A minibinder against the homeobox-leucine zipper protein ROC8

The target was ROC8 from Pentapetalae, possibly a single domain of the protein: MDSSYGGNGSGEEETSNSQKGKKQYHRHSTQQIQQLEAFYKECPHPDKNQRQQLSRELGLDQKQIKFWFQNKRTQIKAQNERADNNALRAENERIHCENLAMQEALKKHHLSFL

The starting binder was a 74-residue design with three helices: GVSIIQARELFARATPDEEDLNFFFQFFLMVLDEAADDDDDDADFDADDLISFDDFRLLLRRFKEIARYYLANQ

Co-folded model of the target and the binder:
Amino acid sequence: MDSSYGGNGSGEEETSNSQKGKKQYHRHSTQQIQQLEAFYKECPHPDKNQRQQLSRELGLDQKQIKFWFQNKRTQIKAQNERADNNALRAENERIHCENLAMQEALKKHHLSFL
Amino acid sequence: GVSIIQARELFARATPDEEDLNFFFQFFLMVLDEAADDDDDDADFDADDLISFDDFRLLLRRFKEIARYYLANQ
Repeated sequence: MDSSYGGNGSGEEETSNSQKGKKQYHRHSTQQIQQLEAFYKECPHPDKNQRQQLSRELGLDQKQIKFWFQNKRTQIKAQNERADNNALRAENERIHCENLAMQEALKKHHLSFL
Repeated sequence: GVSIIQARELFARATPDEEDLNFFFQFFLMVLDEAADDDDDDADFDADDLISFDDFRLLLRRFKEIARYYLANQ
């Protein structure tokens, strides 16, 4: 039932296939990325109006803008989690090394008594 | 369930280059957005949002089809 609904008129605008070869399958330029990152620093969750403005300024489709910010937020969260995990691992290693050094110092003290 | 960040980490294992990862994960996000069938700004997904395992498998299949199409049309 609903499948026929979807097929009828709409997406097939996406028959705007006339644009398909360029928009969704190209990497963004260095300048586009720099502007997106600058905007991200101030606003990681742009609303629809802000995405429309970015779309006009950068020449990117609004969905590409939406996906870029979704991906950037996920990337930053993953980086932060890895950094936190690395910091915890480094602290654990430091504590372990301190414990080994303390154990060795105690052994030397004990043996020199003997 | 699989969170968006967990899905991205799985892609990262197969795609160590960060720019390639960002590029291909964009297609996964596109498939996810199409599955939501929603034009609303509120359909914006975040890193901790969950996808059921069954949905994730279907989304991966569609992502692989899109990736093959991209490679064939280079």

All structures and binding effects described here were computed, and none was measured.

The site centred on a helical stretch of the target from Lys63 to Arg82, rich in basic and polar side chains, and a target loop carrying Tyr25 and Arg27. The binder's first helix met the far end of that stretch, and its second ran past target Phe67 and the loop. An acidic binder loop faced target Arg73 and Lys77, while the third helix reached target Tyr25.

The first design carried D33H, and its predicted affinity was lower than that of the start. Binder Asp33, in the second helix, had formed salt bridges with target Lys63 and Lys66 and rested against Phe67. A mostly neutral histidine would be a poor partner for the lysines, although the variant could not be placed reliably enough to show this.

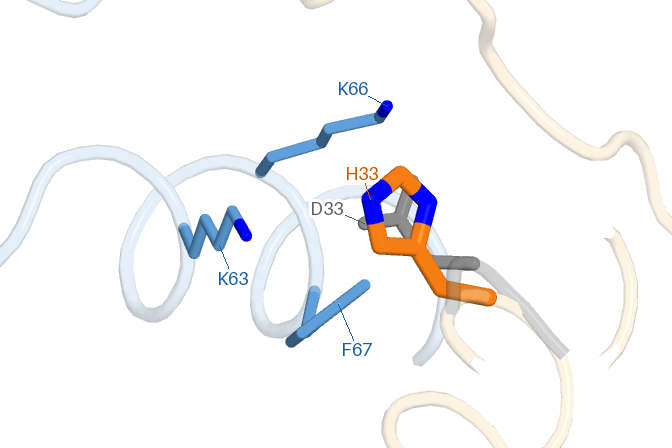
D33H beside target Lys63, Lys66 and Phe67, with the old side chain in gray, the new one in orange and target residues in blue. Dashes in these pictures mark polar contacts in a single prediction; the description keeps to bonds found in a majority of the models.

Combining A14L, D33H and A43Y reduced predicted binding. Binder Ala14, in the first helix, had made no consistent contact, and loop residue Ala43 had only grazed target Lys66 and Gln70. No dependable complex emerged, and losing the Asp33 charge may have been enough to explain the result.

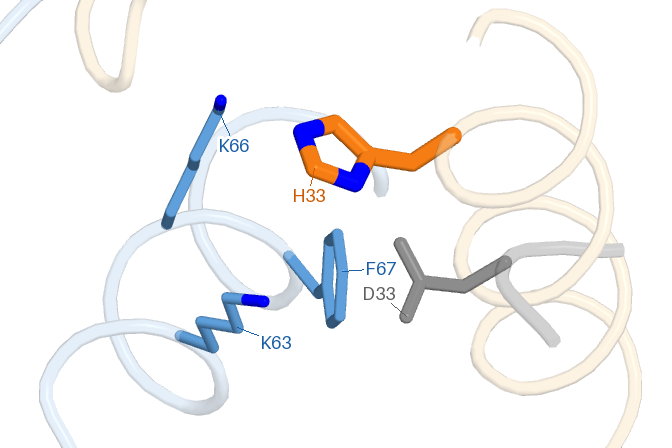
D33H with target Lys63, Lys66 and Phe67.

R8H, D20E and A47H together were predicted to be damaging. Binder Arg8 had hydrogen-bonded to target Asn71 and lain along Thr74 and Gln75. Binder Asp20 had paired with target Arg27, and binder Ala47 had nestled against target Thr74 and Lys77. Histidine lacks arginine's reach and needs more room than alanine, but the new arrangement was uncertain and no single substitution could be blamed.

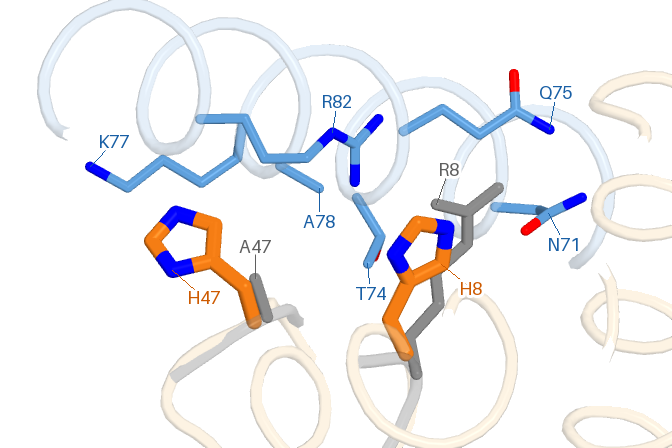
R8H and A47H among target Asn71, Thr74, Gln75 and Lys77.

With I5M, E9L, D40E and A47V, predicted affinity was lower. Binder Ile5 and Ala47 had both leaned on target Thr74 and Lys77, whereas binder Asp40 had scarcely reached target Lys66. Leucine could not replace the salt bridge from binder Glu9 to target Arg82, one plausible cost in a variant whose position remained unresolved.

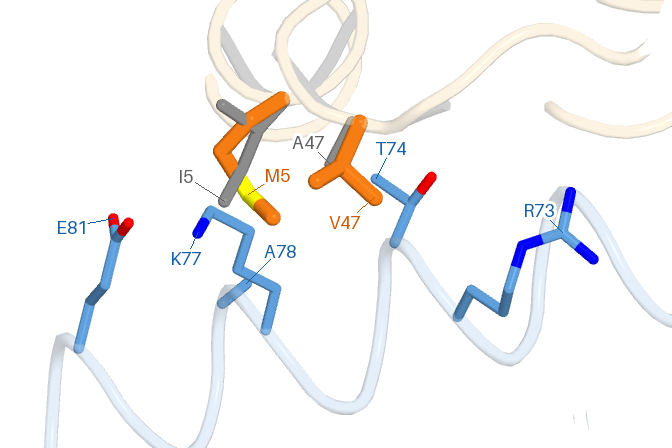
I5M and A47V laid onto the earlier pose, near target Thr74, Lys77 and Ala78.

The set G1S, F24Y, F45I and R68A improved predicted binding. Of these positions, only binder residue 45, in the loop, engaged the target steadily, through a backbone hydrogen bond to Arg73 that survived the substitution. Elsewhere, binder Gln26 gained contact with target Trp68, and binder Tyr70 with target Gln24. The benefit may therefore have been indirect, and all four substitutions were carried forward as the running best.

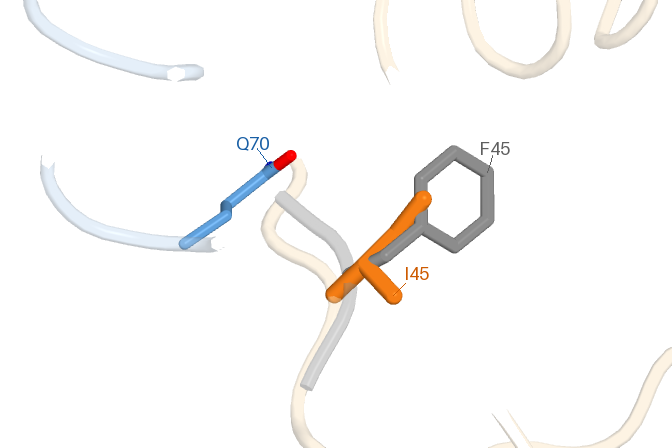
F45I near target Gln70, with the old binder laid onto the new pose.

Adding E18H, Q26Y and Q74L made predicted affinity much lower. In the binder's second helix, Glu18 had hydrogen-bonded to target Gln75, and Gln26 had sat against target Trp68. The binder's terminal Gln74 had no regular partner. A lost hydrogen bond or crowding by tyrosine could have been responsible, but there was no trustworthy model to distinguish them.

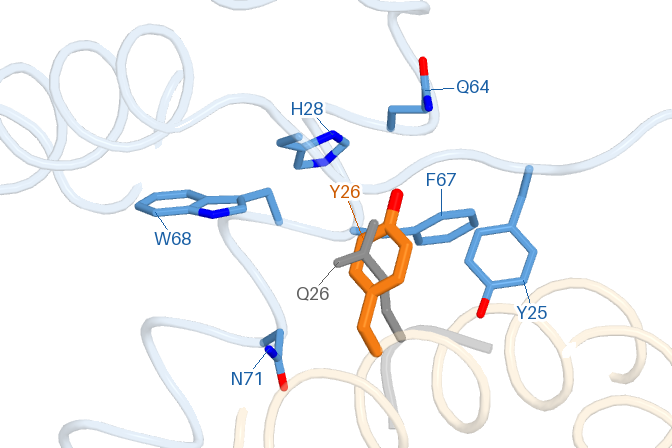
Q26Y among target His28, Gln64, Phe67 and Trp68.

D41E, F53D and N73Q together were predicted to be advantageous. Binder Glu41 kept the loop's backbone hydrogen bond to target Arg51 and added contact with Lys48, perhaps helped by its longer side chain. In the third helix, position 53 still had no steady contact and position 73 still only brushed target Gln24. The binder also shifted, and the credit could not be divided. This design became the running best.

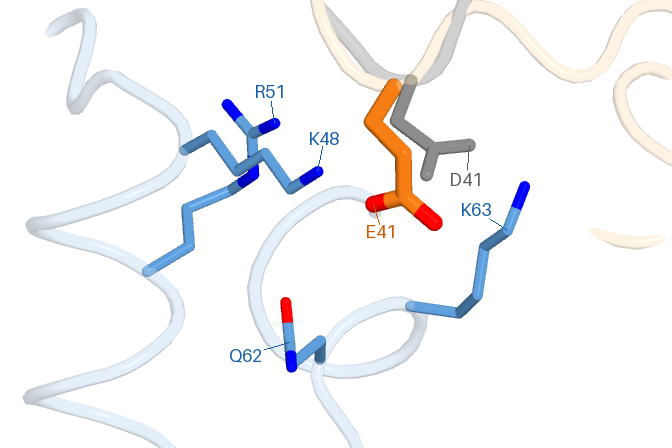
D41E with target Lys48, Arg51, Gln62 and Lys63.

With E19D, D33H and K64A, predicted binding was sharply reduced. Binder Asp19 kept the backbone hydrogen bond to target Arg27, and binder position 64 stayed out of the interface. His33 still lay against target Phe67 but lost the salt bridge to Lys63. The binder moved, and its Asp46 lost a salt bridge to target Arg73, so weaker charge pairing was a likely cause.

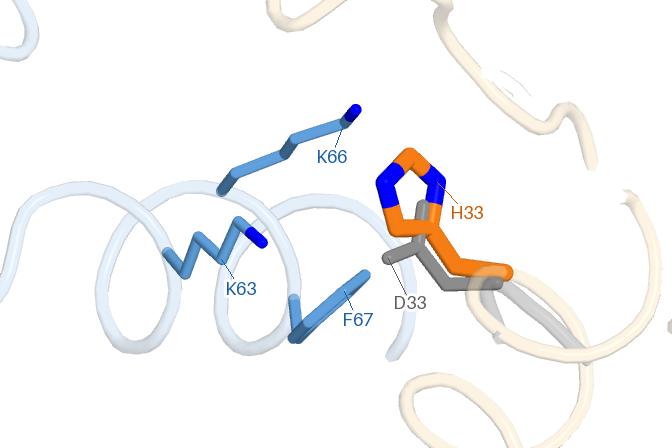
D33H near target Lys63, Lys66 and Phe67, with the old binder laid onto the new pose.

D33H alone, now on the running best, gave much lower predicted affinity. Binder Asp33 had been pairing with target Lys63 beside Phe67, and the variant had no convincing placement. Every design containing this histidine had fared worse, suggesting that the carboxylate mattered.

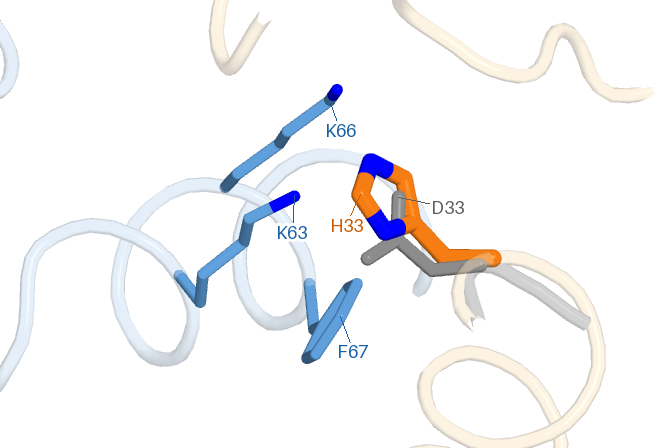
D33H laid onto the earlier pose, beside target Lys63, Lys66 and Phe67.

R8T was predicted to be severely damaging. Arg8 had extended from the binder's first helix to hydrogen-bond with target Asn71 while covering Thr74 and Gln75. Threonine was probably too short to do both, though its own contacts could not be established.

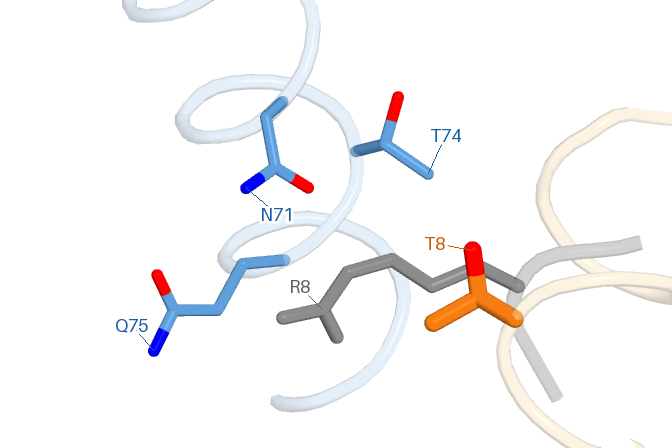
R8T laid onto the earlier pose, with target Asn71, Thr74 and Gln75.

I4F greatly reduced predicted binding. Binder Ile4, in the first helix, had made only glancing contact with target Thr74, so there was little direct interaction to lose. The ring may have crowded the interface or the binder's own fold, but the model was too uncertain to say.

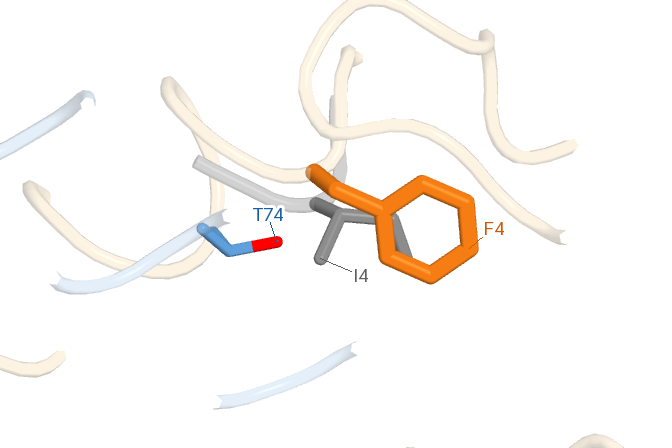
I4F next to target Thr74.

For A14L alone, predicted affinity was much lower. Neither residue held a contact with the target from this first-helix position. The binder shifted, however, bringing its Ile45 against target Gln70 and breaking the salt bridge between its Asp46 and target Arg73. The added bulk seemed to act indirectly.

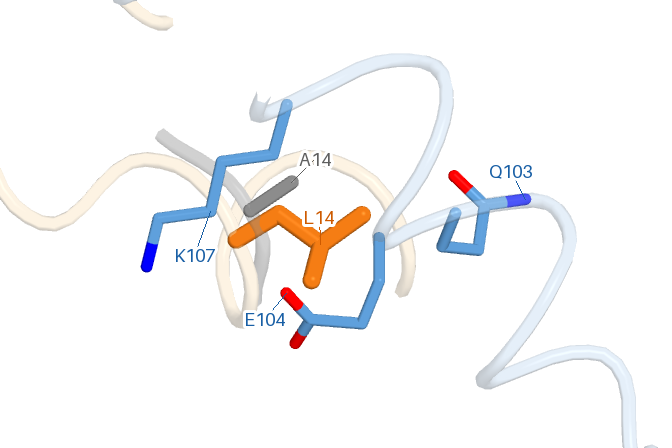
A14L with target Gln103, Glu104 and Lys107, the old binder laid onto the new pose.

V2I reduced predicted binding. This residue near the binder's amino terminus had no lasting target contact before or after. The pose changed, but the contacts did not explain the loss.

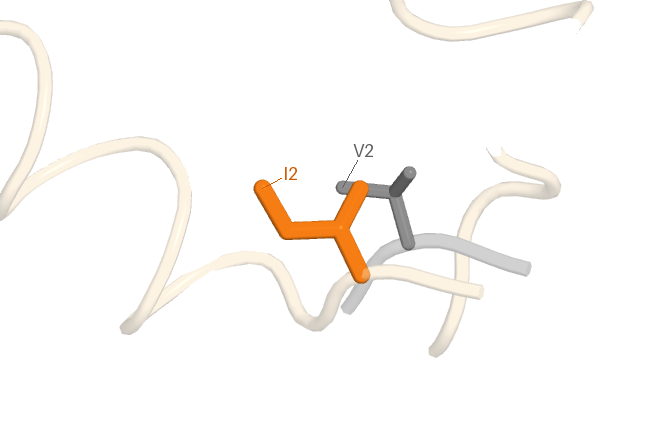
V2I, with no target residue close enough to draw.

D48S was predicted to be highly damaging. Asp48, in the binder's acidic loop, had formed a salt bridge with target Lys77. Serine is polar but uncharged, so loss of that pairing was the likely reason, although the complex could not be modelled with confidence.

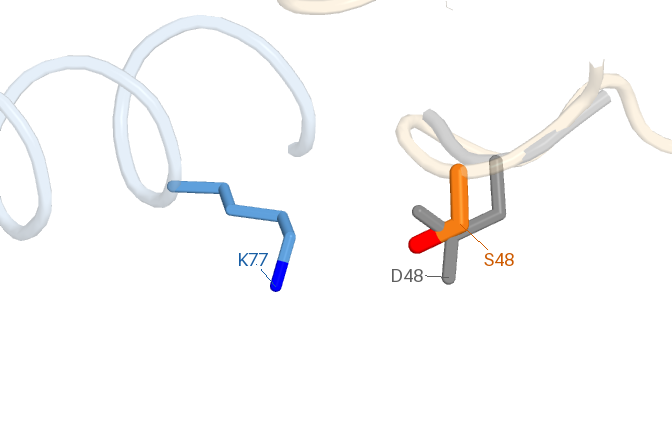
D48S beside target Lys77.

The combination of E19D, D20E, I45Y and Y70P gave far lower predicted affinity. In a shifted pose, binder Asp19 lost the backbone hydrogen bond to target Arg27, and Glu20 only skimmed that arginine where Asp20 had formed a salt bridge. Binder Pro70 gave up contact with target Tyr25 and may have disturbed the third helix. Binder Tyr45 kept the backbone bond to target Arg73 and added contact with Gln70, apparently without compensating.

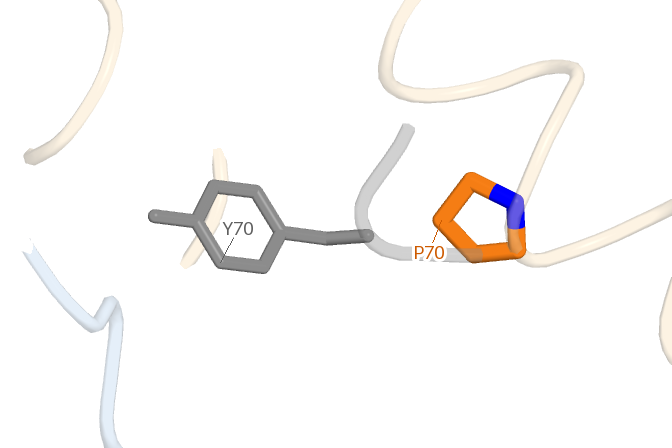
Y70P with the old binder laid onto the new pose and no target residue close enough to draw.

With F23D, F27Y, A43V and D44G, predicted binding was greatly reduced. Binder Phe23 had covered target Tyr25, His26 and Arg27, with binder Phe27 also on Tyr25. In the binder's loop, Ala43 had made a backbone hydrogen bond to target Lys66, and Asp44 had bonded to target Gln70 and paired with Arg73. The variant could not be placed reliably, but it plausibly sacrificed both aromatic packing and charge pairing.

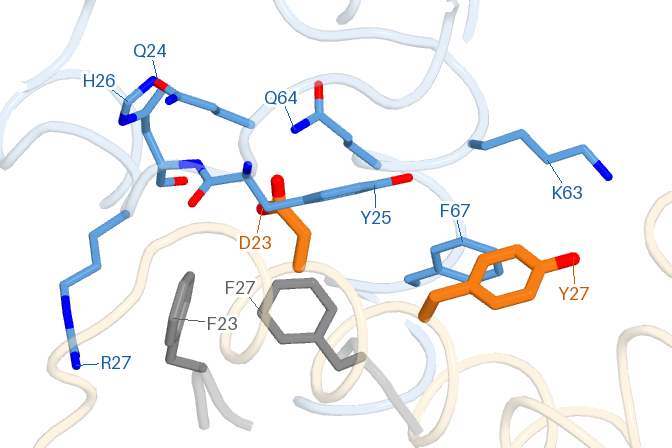
F23D and F27Y laid onto the earlier pose, near target Tyr25, His26, Arg27 and Phe67.

F27I gave higher predicted affinity. Binder Ile27, in the second helix, stayed against target Tyr25, and the pose shifted so that binder Ile66 regained the contact with that ring it had made at the start. The smaller, still hydrophobic side chain may have let the second and third helices settle better around the tyrosine. The substitution was kept.

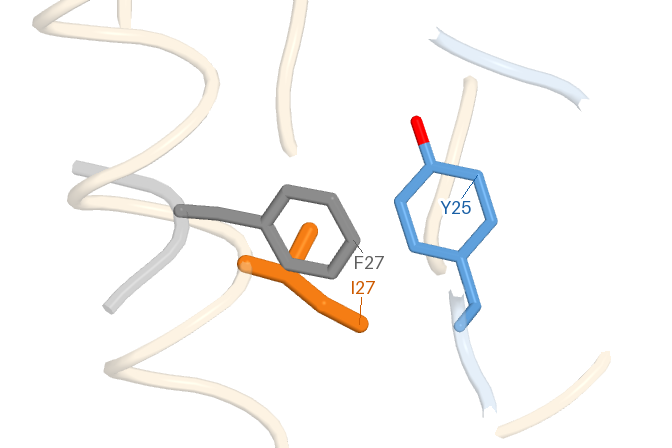
F27I beside target Tyr25.

That design was the best overall, with far higher predicted affinity than the start and a confidently modelled interface. It carried G1S, F24Y, F27I, D41E, F45I, F53D, R68A and N73Q: SVSIIQARELFARATPDEEDLNFYFQIFLMVLDEAADDDDEDADIDADDLISDDDFRLLLRRFKEIAAYYLAQQ

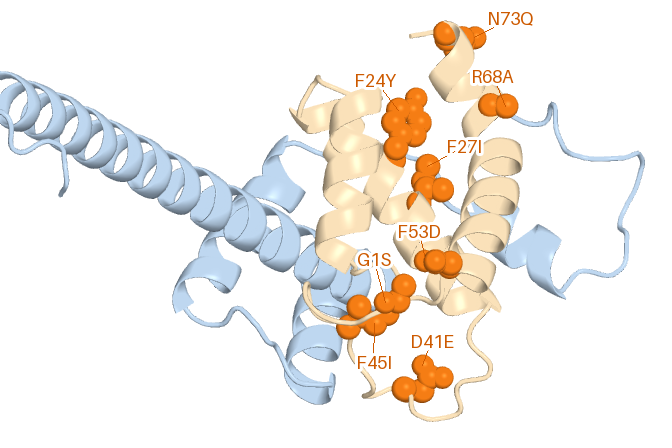
The final complex, with the target in pale blue, the binder in pale orange and side chains that differ from the start as orange spheres.

The predictions favored a binder that met this basic target with carboxylates. The clearest cases were binder Asp33 against target Lys63 and binder Asp48 against target Lys77. The final model also paired binder Asp44 and Asp46 with target Arg73, and binder Glu9, Asp20 and Asp42 with target Arg82, Arg27 and Arg51, respectively. A long hydrogen-bonding side chain, arginine, was favored at binder position 8 to reach target Asn71.

Hydrophobic packing completed the modelled interface, with binder Phe23, Ile27, Met30 and Ile66 around target Tyr25, binder Leu29 and Met30 on target Phe67, and binder Ile5 and Ala47 on target Thr74 and Lys77. The predictions preferred isoleucine to phenylalanine at binder position 27. They disfavored removing the charge at 33 or 48, shortening Arg8, and adding bulk at binder positions 2, 4 and 14, even though those three had little or no contact with the target.